# Editing a minibinder against a HicB family antitoxin

The surface this binder covers is a patchwork of strands and loops, where phenylalanine, valine and proline side chains lie beside backbone groups available for hydrogen bonding. It belongs to a bacterial HicB family antitoxin from a type II toxin-antitoxin system.

Target sequence: MMQNNTFVFTGVIIKENNEFSSICIEIDVASEGLTPEEAKSNLIEAVSLYLESAIENGLPVFRPVPKNESPLMKSPDQVTEVFDIKISLDVKVHV

Starting binder, 88 residues: RRVLRRRREEEGMEEVEFFLGKRAARELLARLIKGKKIKSADMIGHVLYIDLEDGTEIAVQGNENIVMIYVKTIEPEQVEEIVEEILQ

Predicted complex (target, then binder):
């Protein structure tokens, strides 16, 4: 049964030397930008493309970063923001 | 039913993922951990991780009506059979 569902993922923004890195820890998708806003915007776009591709090709949606490799555990001092990424997609559900 | 599987050649582990209603998800989780020792459990982001001492990794995220259950295991066929039995 196809159902529209909202997926909530976690975006993490990390300060680098002259730029910012971003990662979605539930699916191990990363991006970057010259500002925190750009890194965030680029990450959201990358996550959307990943999810559309995974669902279209019948691939696993979730691909978690191992918890001991997560920036939240490994380098929290460099993390400048943690935020929710909400994406609505149609998925087949078995009830 | 959507069954997703990916092979992990290095460890002989494979990944399977299910989107289930709450009742089916509850029963699957119960059967996956029955008789097993839990090595650790943690919440990171919006996902609950449960690691079993036999190397099985379970990740769970639920929302209003759907529960995503991811399982990394050396016996993906056994997990798939459990799900099929639950959904009969």
């Amino acid at each position: 049964m196809m159902q529209n569902n909202t997926f909530v993922f976690t975006g993490v923004i990390i300060k680098e030397n002259n730029e910012f890195s971003s990662i979605c820890i539930e699916i191990d998708v990363a991006s970057e930008g010259l500002t925190p806003e750009e890194a965030k915007s680029n990450l959201i776009e990358a996550v959307s493309l990943y999810l559309e591709s995974a669902i279209e090709n019948g691939l696993p949606v979730f691909r978690p970063v191992p918890k001991n490799e997560s920036p939240l555990m490994k380098s929290p001092d460099q993390v400048t923001e943690v935020f929710d990424i909400k994406i609505s997609l149609d998925v087949k559900v078995h009830v | 039913r959507r069954v997703l599987r990916r092979r992990r050649e290095e460890e002989g582990m494979e990944e399977v993922e299910f989107f289930l209603g709450k009742r089916a998800a509850r029963e699957l989780l119960a059967r996956l951990i029955k008789g097993k020792k839990i090595k650790s459990a943690d919440m990171i982001g919006h996902v609950l991780y449960i690691d079993l001492e036999d190397g099985t990794e379970i990740a769970v995220q639920g929302n209003e009506n759907i529960v995503m259950i991811y399982v990394k295991t050396i016996e993906p066929e056994q997990v798939e059979e459990i799900v099929e039995e639950i959904l009969q």

Every structure and binding effect described here is computed, not measured. Each mutant is made from, and compared with, the best design so far, called the incumbent.

## Gly21Ser

The predicted interface after Gly21Ser is about as stable as before. This loop residue keeps its backbone hydrogen bond to the target's His94, and serine adds a contact with neighbouring Val95 to no clear benefit. Glycine stays.

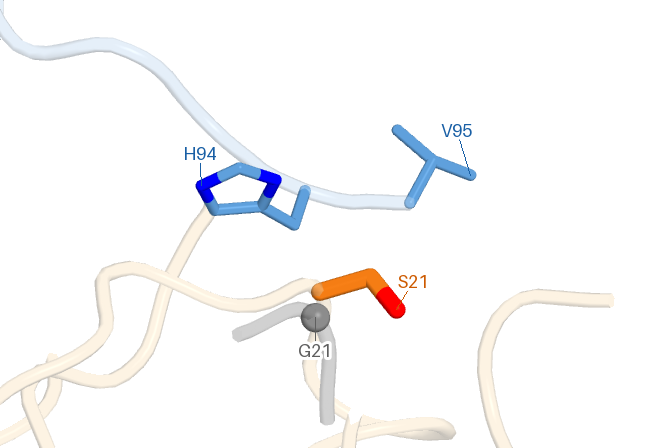
Gly21Ser near target His94 and Val95, with the old side chain gray, the new one orange and target residues blue. The close-ups each come from a single predicted structure, whose polar contacts are dashed; only those that persist from model to model count as bonds in the text.

## Tyr49Val

In this model, Tyr49Val appears to leave the binder better at binding the target. Either side chain on the third strand rests against target Pro64. Binder Ile44 trades target Lys67 for Ile25, while binder Glu15 and His46 reach target Pro60 and Phe9, so the gain may come from neighbours settling differently. This mutant becomes the incumbent.

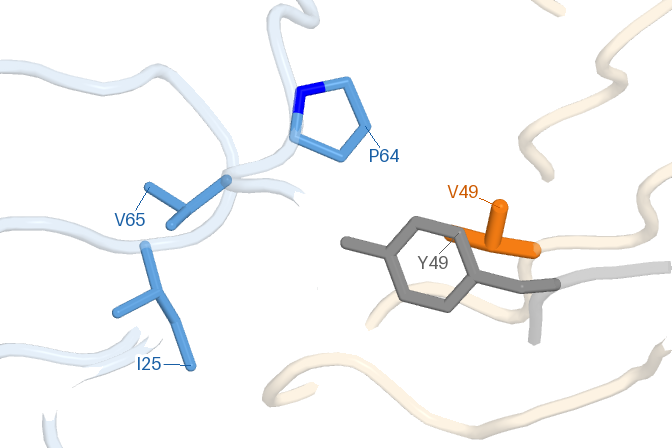
Tyr49Val beside target Ile25, Pro64 and Val65.

## Glu17Leu

Per the model, binding after Glu17Leu moves neither up nor down. Glutamate on the first strand touches target Pro60 and hydrogen-bonds to the backbone of Val61 and Phe62, whereas leucine finds no lasting partner. The contacts do not explain why that loss is tolerated. The incumbent stands.

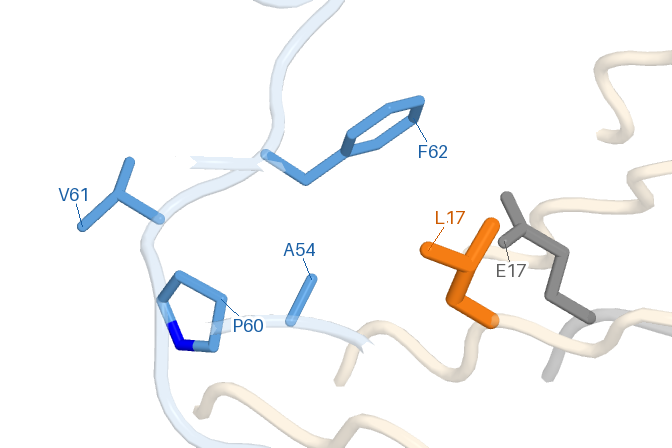
Glu17Leu with target Pro60, Val61 and Phe62.

## Leu4Phe + Leu20Arg

The modelled interface after Leu4Phe + Leu20Arg is plausibly less stable. Loop residue 4 leaves target Gly58 and Leu59 for Val29, and arginine on the first strand leans on target His94. Binder Arg2 gains a salt bridge to target Glu32, but binder Asn63 loses its hydrogen bond to target Asn5. Either edit could be responsible, and neither is kept.

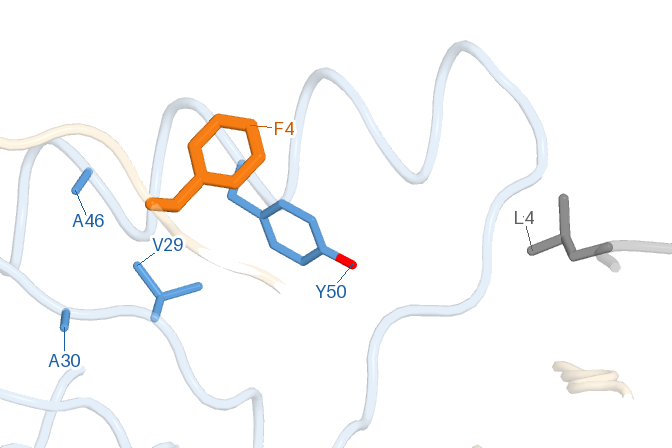
Leu4Phe near target Val29, Ala30 and Tyr50, with the old binder laid onto the new pose.

## Ile66Phe

In this model, Ile66Phe leaves the binder no better or worse at binding. Isoleucine in this loop already meets target Asn5, Phe7 and Val93, and the larger ring adds Val91. Binder Asn63 loses its bond to the backbone of target Thr6, perhaps offsetting the extra packing. The incumbent is unchanged.

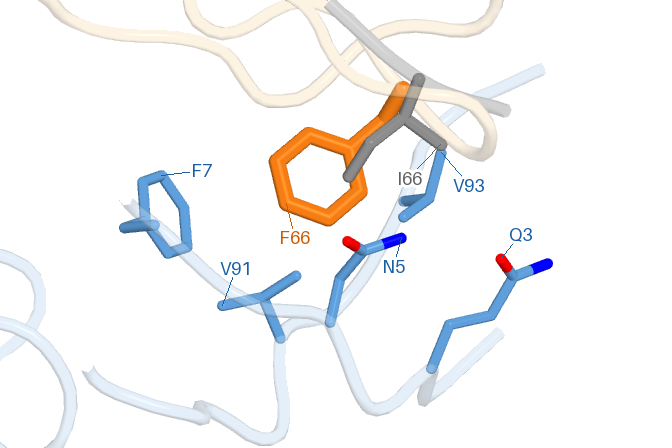
Ile66Phe among target Asn5, Phe7, Val91 and Val93.

## Arg1His + Gln61Ile

Predicted binding after Arg1His + Gln61Ile holds level. Histidine at the binder's tip only grazes target His94, where arginine lay against it. On the fourth strand, isoleucine gives up a hydrogen bond to the backbone of target Val8 and gains nonpolar contact with Phe7 and Phe9, possibly an even trade. Neither edit carries forward.

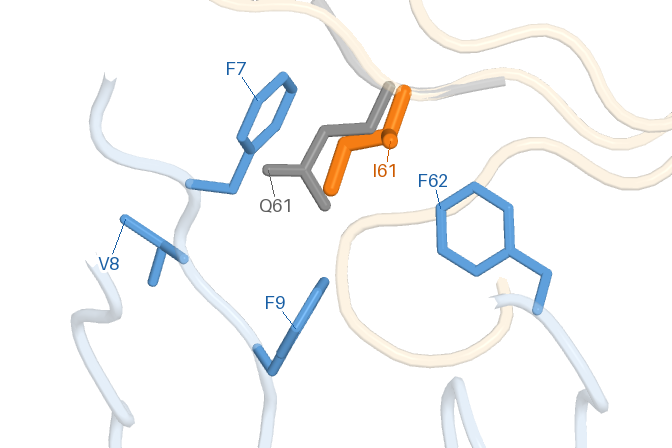
Gln61Ile with target Phe7, Val8, Phe9 and Phe62.

## Glu15Gln

The computed interface after Glu15Gln is plausibly as stable as before. Both side chains reach target Pro60 from the first strand, suggesting that the charge matters little in this pose. Glutamate stays.

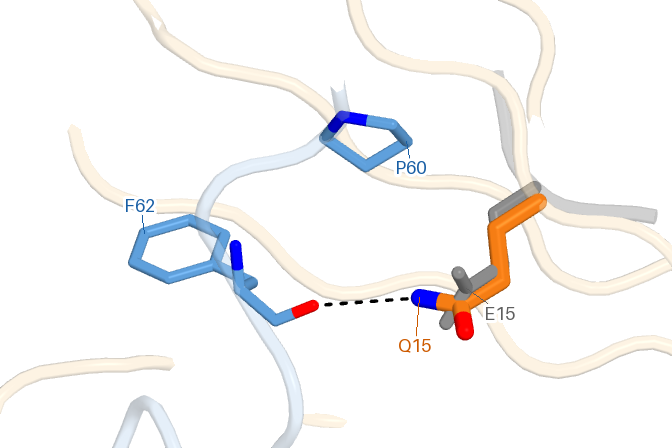
Glu15Gln beside target Pro60 and Phe62.

## Glu17Met + Ala59Leu

In this model, Glu17Met + Ala59Leu appears neither to help nor to hurt binding. Methionine still touches target Pro60 and Val61 but loses glutamate's hydrogen bonds. Leucine on the fourth strand reaches target Phe62 and Pro64, which alanine only brushed, while binder Gln61 and Val49 lose those same partners. The packing may simply be redistributed, and the incumbent remains.

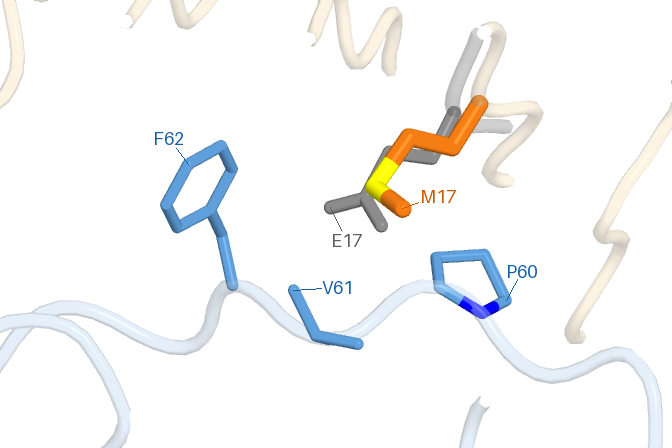
Glu17Met against target Pro60, Val61 and Phe62.

## Leu20Ser + Asn65Val

Per the model, binding after Leu20Ser + Asn65Val moves sharply downward. In the incumbent, strand residue Leu20 skims target Val93 and His94, and loop residue Asn65 skims target Asn5. The mutant cannot be placed reliably on the target, so there are no new contacts to read. Serine might weaken the strand, or valine strain the loop. Both edits are dropped.

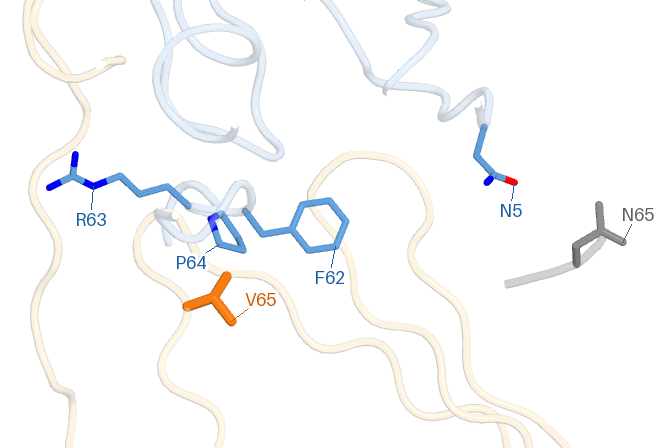
Asn65Val laid onto the earlier design's pose, with target Asn5, Phe62, Arg63 and Pro64.

## Phe19Met + Tyr70Val

The predicted interface after Phe19Met + Tyr70Val is less stable. Methionine on the first strand keeps the backbone bond to target His94 and the contact with Val91, but loses Phe7. Valine on the fifth strand retains target Phe62 and adds Pro60. Lost aromatic packing is a likely cost, though neither edit is tested alone. Both rings stay.

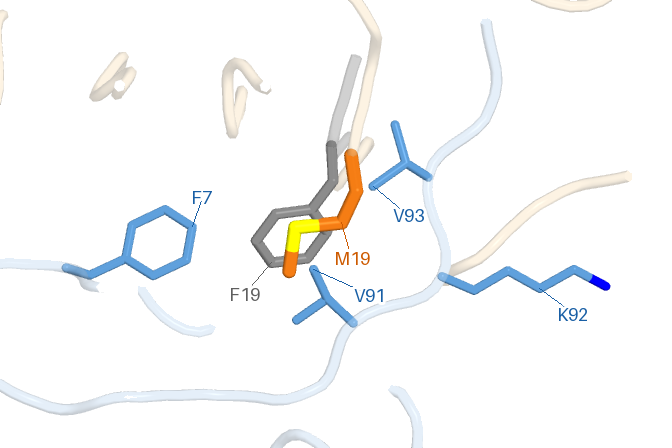
Phe19Met near target Phe7, Val91 and Val93.

## Glu9Leu + Asn63Gln

In this model, Glu9Leu + Asn63Gln appears to make a better binder. Loop position 9 has no stable target contact before or after. In another loop, glutamine gives up asparagine's hydrogen bonds to target Asn5 and Thr6 and merely brushes that strand. Binder Leu20 settles against target His94, but the contacts offer no clear reason for the gain. This is the new incumbent.

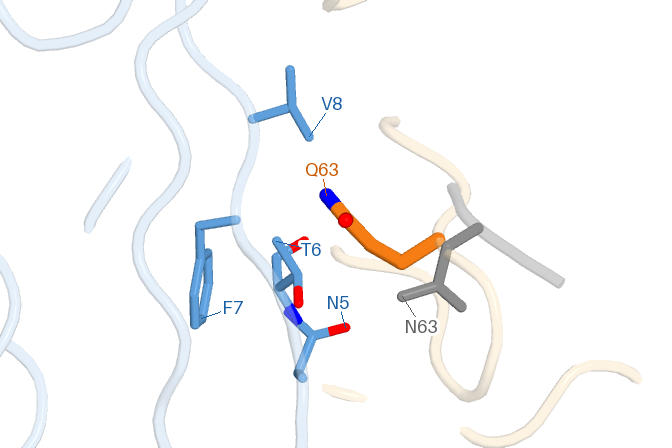
Asn63Gln along target Asn5, Thr6, Phe7 and Val8.

## Val47Ile + Ile66Phe

Modelled binding after Val47Ile + Ile66Phe moves upward. On the third strand, valine touched only target Phe62, while isoleucine also reaches Ile25, Glu26 and Pro64. The ring at 66 adds target Phe7. The pose shifts, and binder Arg5 and Arg7 form salt bridges with target Glu69 and Asp28.

Fuller nonpolar packing may favor this seating. Ile66Phe made no clear difference alone, but that was in an earlier incumbent, so the credit stays with the pair. Both carry forward.

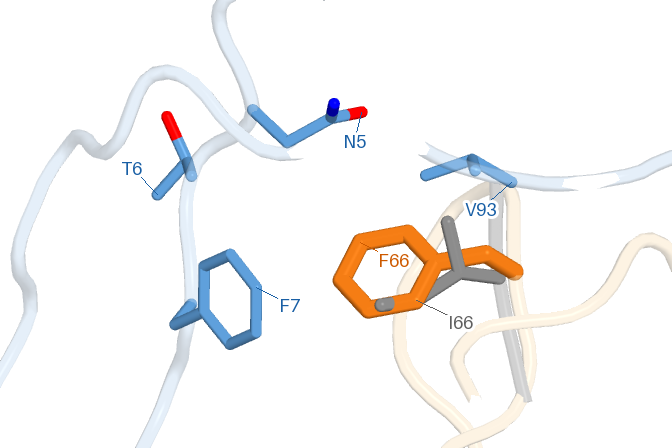
Ile66Phe near target Asn5, Phe7 and Val93, with the old binder laid onto the new pose.

## Arg2Ala + Leu20Ile

The computed interface after Arg2Ala + Leu20Ile is plausibly less stable. Alanine in the opening loop loses arginine's contact with target Ala46, while residue 20 stays against target His94. The pose shifts and the salt bridges just gained disappear, suggesting that the loop is less well anchored. The incumbent holds.

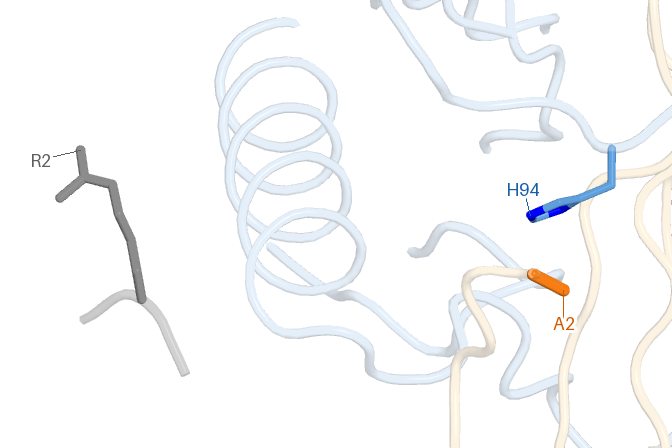
Arg2Ala and target His94, with the old binder laid onto the new pose.

## Glu17Asp + Val49Tyr

In this model, Glu17Asp + Val49Tyr appears to improve binding. The shorter aspartate keeps the hydrogen bonds to the backbone of target Val61 and Phe62. Valine at 49 has by now lost steady contact, whereas tyrosine lies against target Pro64 and Lys67 and hydrogen-bonds to the backbone of Val65.

Removing this tyrosine helped earlier, so its value may depend on the pose, or aspartate may supply the gain. Both edits enter the incumbent.

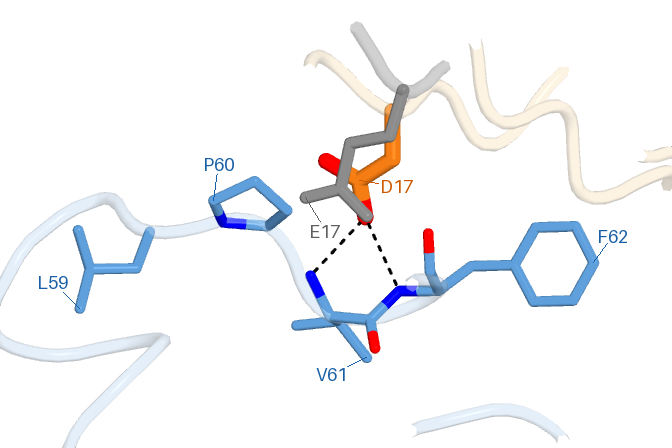
Glu17Asp beside target Pro60, Val61 and Phe62.

## Asp17Glu + Phe66Ile

Per the model, binding after Asp17Glu + Phe66Ile falls far below the incumbent's. Glutamate preserves the hydrogen bonds but packs against target Val61 instead of Phe62, and isoleucine exchanges target Phe7 for Asn5. The binder's opening loop also loses contacts with target Ala30, Ser31 and Ala46, so the cost may spread beyond the edited sites. Neither edit is kept.

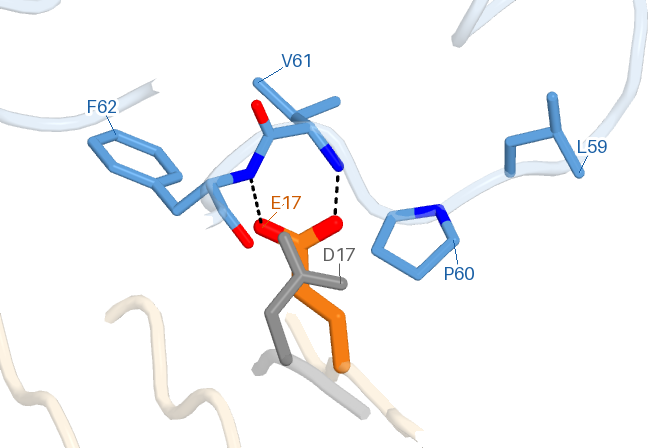
Asp17Glu beside target Pro60, Val61 and Phe62.

## Gln63Phe + Phe66Ile

The modelled interface after Gln63Phe + Phe66Ile is plausibly less stable. Phenylalanine at 63 spreads over target Phe7, Val8 and Phe9 but cannot make glutamine's hydrogen bond to the Val8 backbone. Isoleucine at 66 still touches target Phe7 and Val93. The opening loop again lets go of target Ala30, Ser31 and Ala46, which may outweigh the added packing. The incumbent stays.

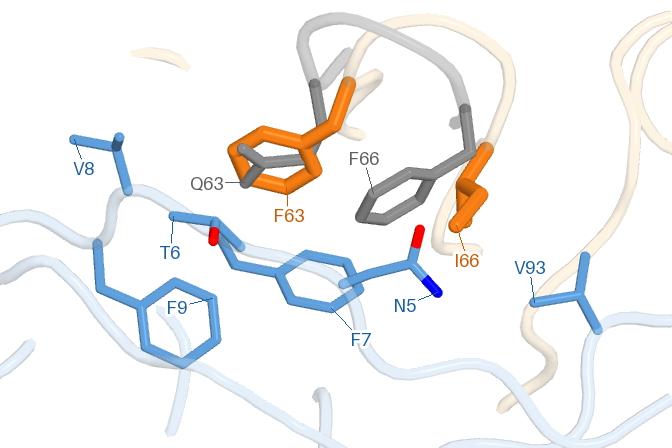
Gln63Phe + Phe66Ile with target Asn5, Phe7, Val8, Phe9 and Val93.

## Phe19Leu + Tyr70Glu

In this model, Phe19Leu + Tyr70Glu appears to leave the binder worse at binding. Leucine keeps target Phe7 and the backbone bond to His94 but loses Val61, Val91 and Val93. Glutamate at 70 loses target Arg63 and puts a charge against nonpolar Phe62 and Pro64. Either change could be costly, and both are discarded.

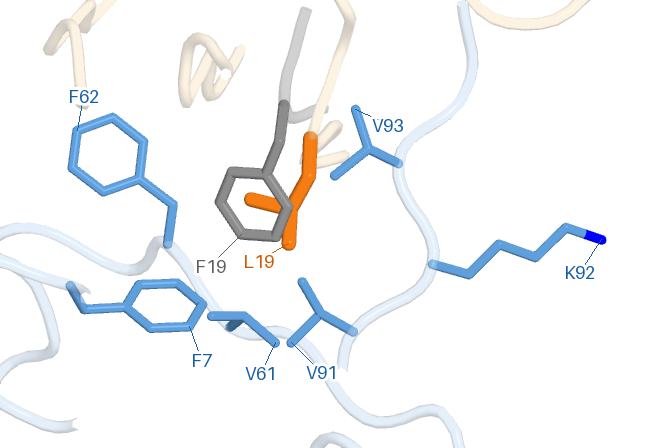
Phe19Leu among target Phe7, Val61, Val91 and Val93.

## Ile47Met + Ile69Leu

Predicted binding after Ile47Met + Ile69Leu drops steeply. Methionine keeps isoleucine's partners and adds target Phe62, which residue 69 on the fifth strand only grazes in either form. Binder Arg5 loses its salt bridge to target Glu69, and binder Ala59 leaves target Pro64. These changes hardly explain so large a fall, though losing strand-favoring isoleucines may contribute. The incumbent is retained.

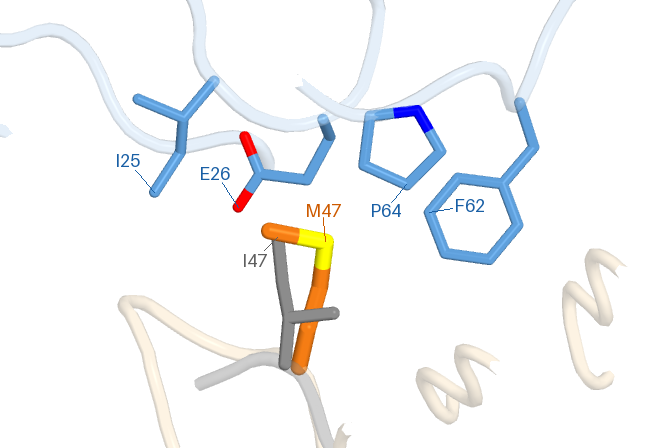
Ile47Met with target Ile25, Glu26, Phe62 and Pro64.

## What this target wants from a binder

The best design is the incumbent established by Glu17Asp + Val49Tyr, and it is predicted to bind far better than the start. It carries Glu9Leu + Glu17Asp + Val47Ile + Asn63Gln + Ile66Phe, with the original Tyr49 restored.

Final sequence: RRVLRRRRLEEGMEEVDFFLGKRAARELLARLIKGKKIKSADMIGHILYIDLEDGTEIAVQGQENFVMIYVKTIEPEQVEEIVEEILQ

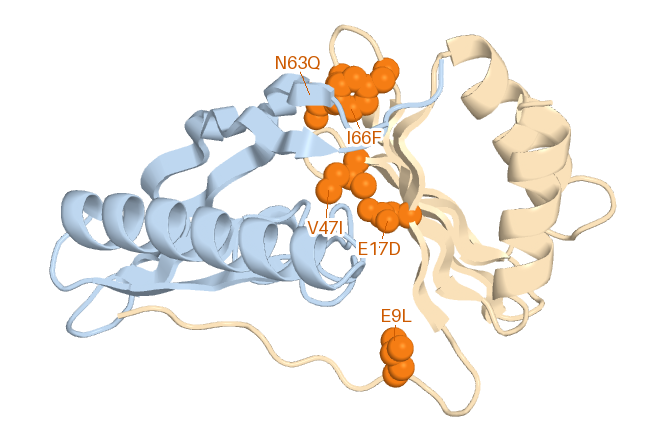
The final complex, with the target pale blue, the binder pale orange and side chains that differ from the start as orange spheres.

The predictions favor a nonpolar centre rich in aromatic rings. Binder Phe19 and Phe66 cover target Phe7 and Val93, binder Tyr70 lies on target Phe62 and Pro64, and the branched Ile47 reaches target Ile25 and Pro64. Most of the evidence comes from paired edits, so it supports this combination more firmly than any single residue.

Around that centre, the favored design bonds to the target's backbone. Binder residues 19 and 21 pair with target His94, while a short acid at 17, tyrosine at 49 and glutamine at 63 contribute side-chain hydrogen bonds, although earlier incumbents tolerate nonpolar residues at 17. The binder's arginine-rich opening loop meets target Asp28 and Glu69 with complementary charge.

The predictions argue against replacing the rings at 19 and 70 together, against combinations that loosen the opening loop, and against assuming that lightly touching positions such as 20, 65 and 69 are free to change. Extra nonpolar contact alone often brings no predicted gain, so each edit is best judged by what it does to the whole interface.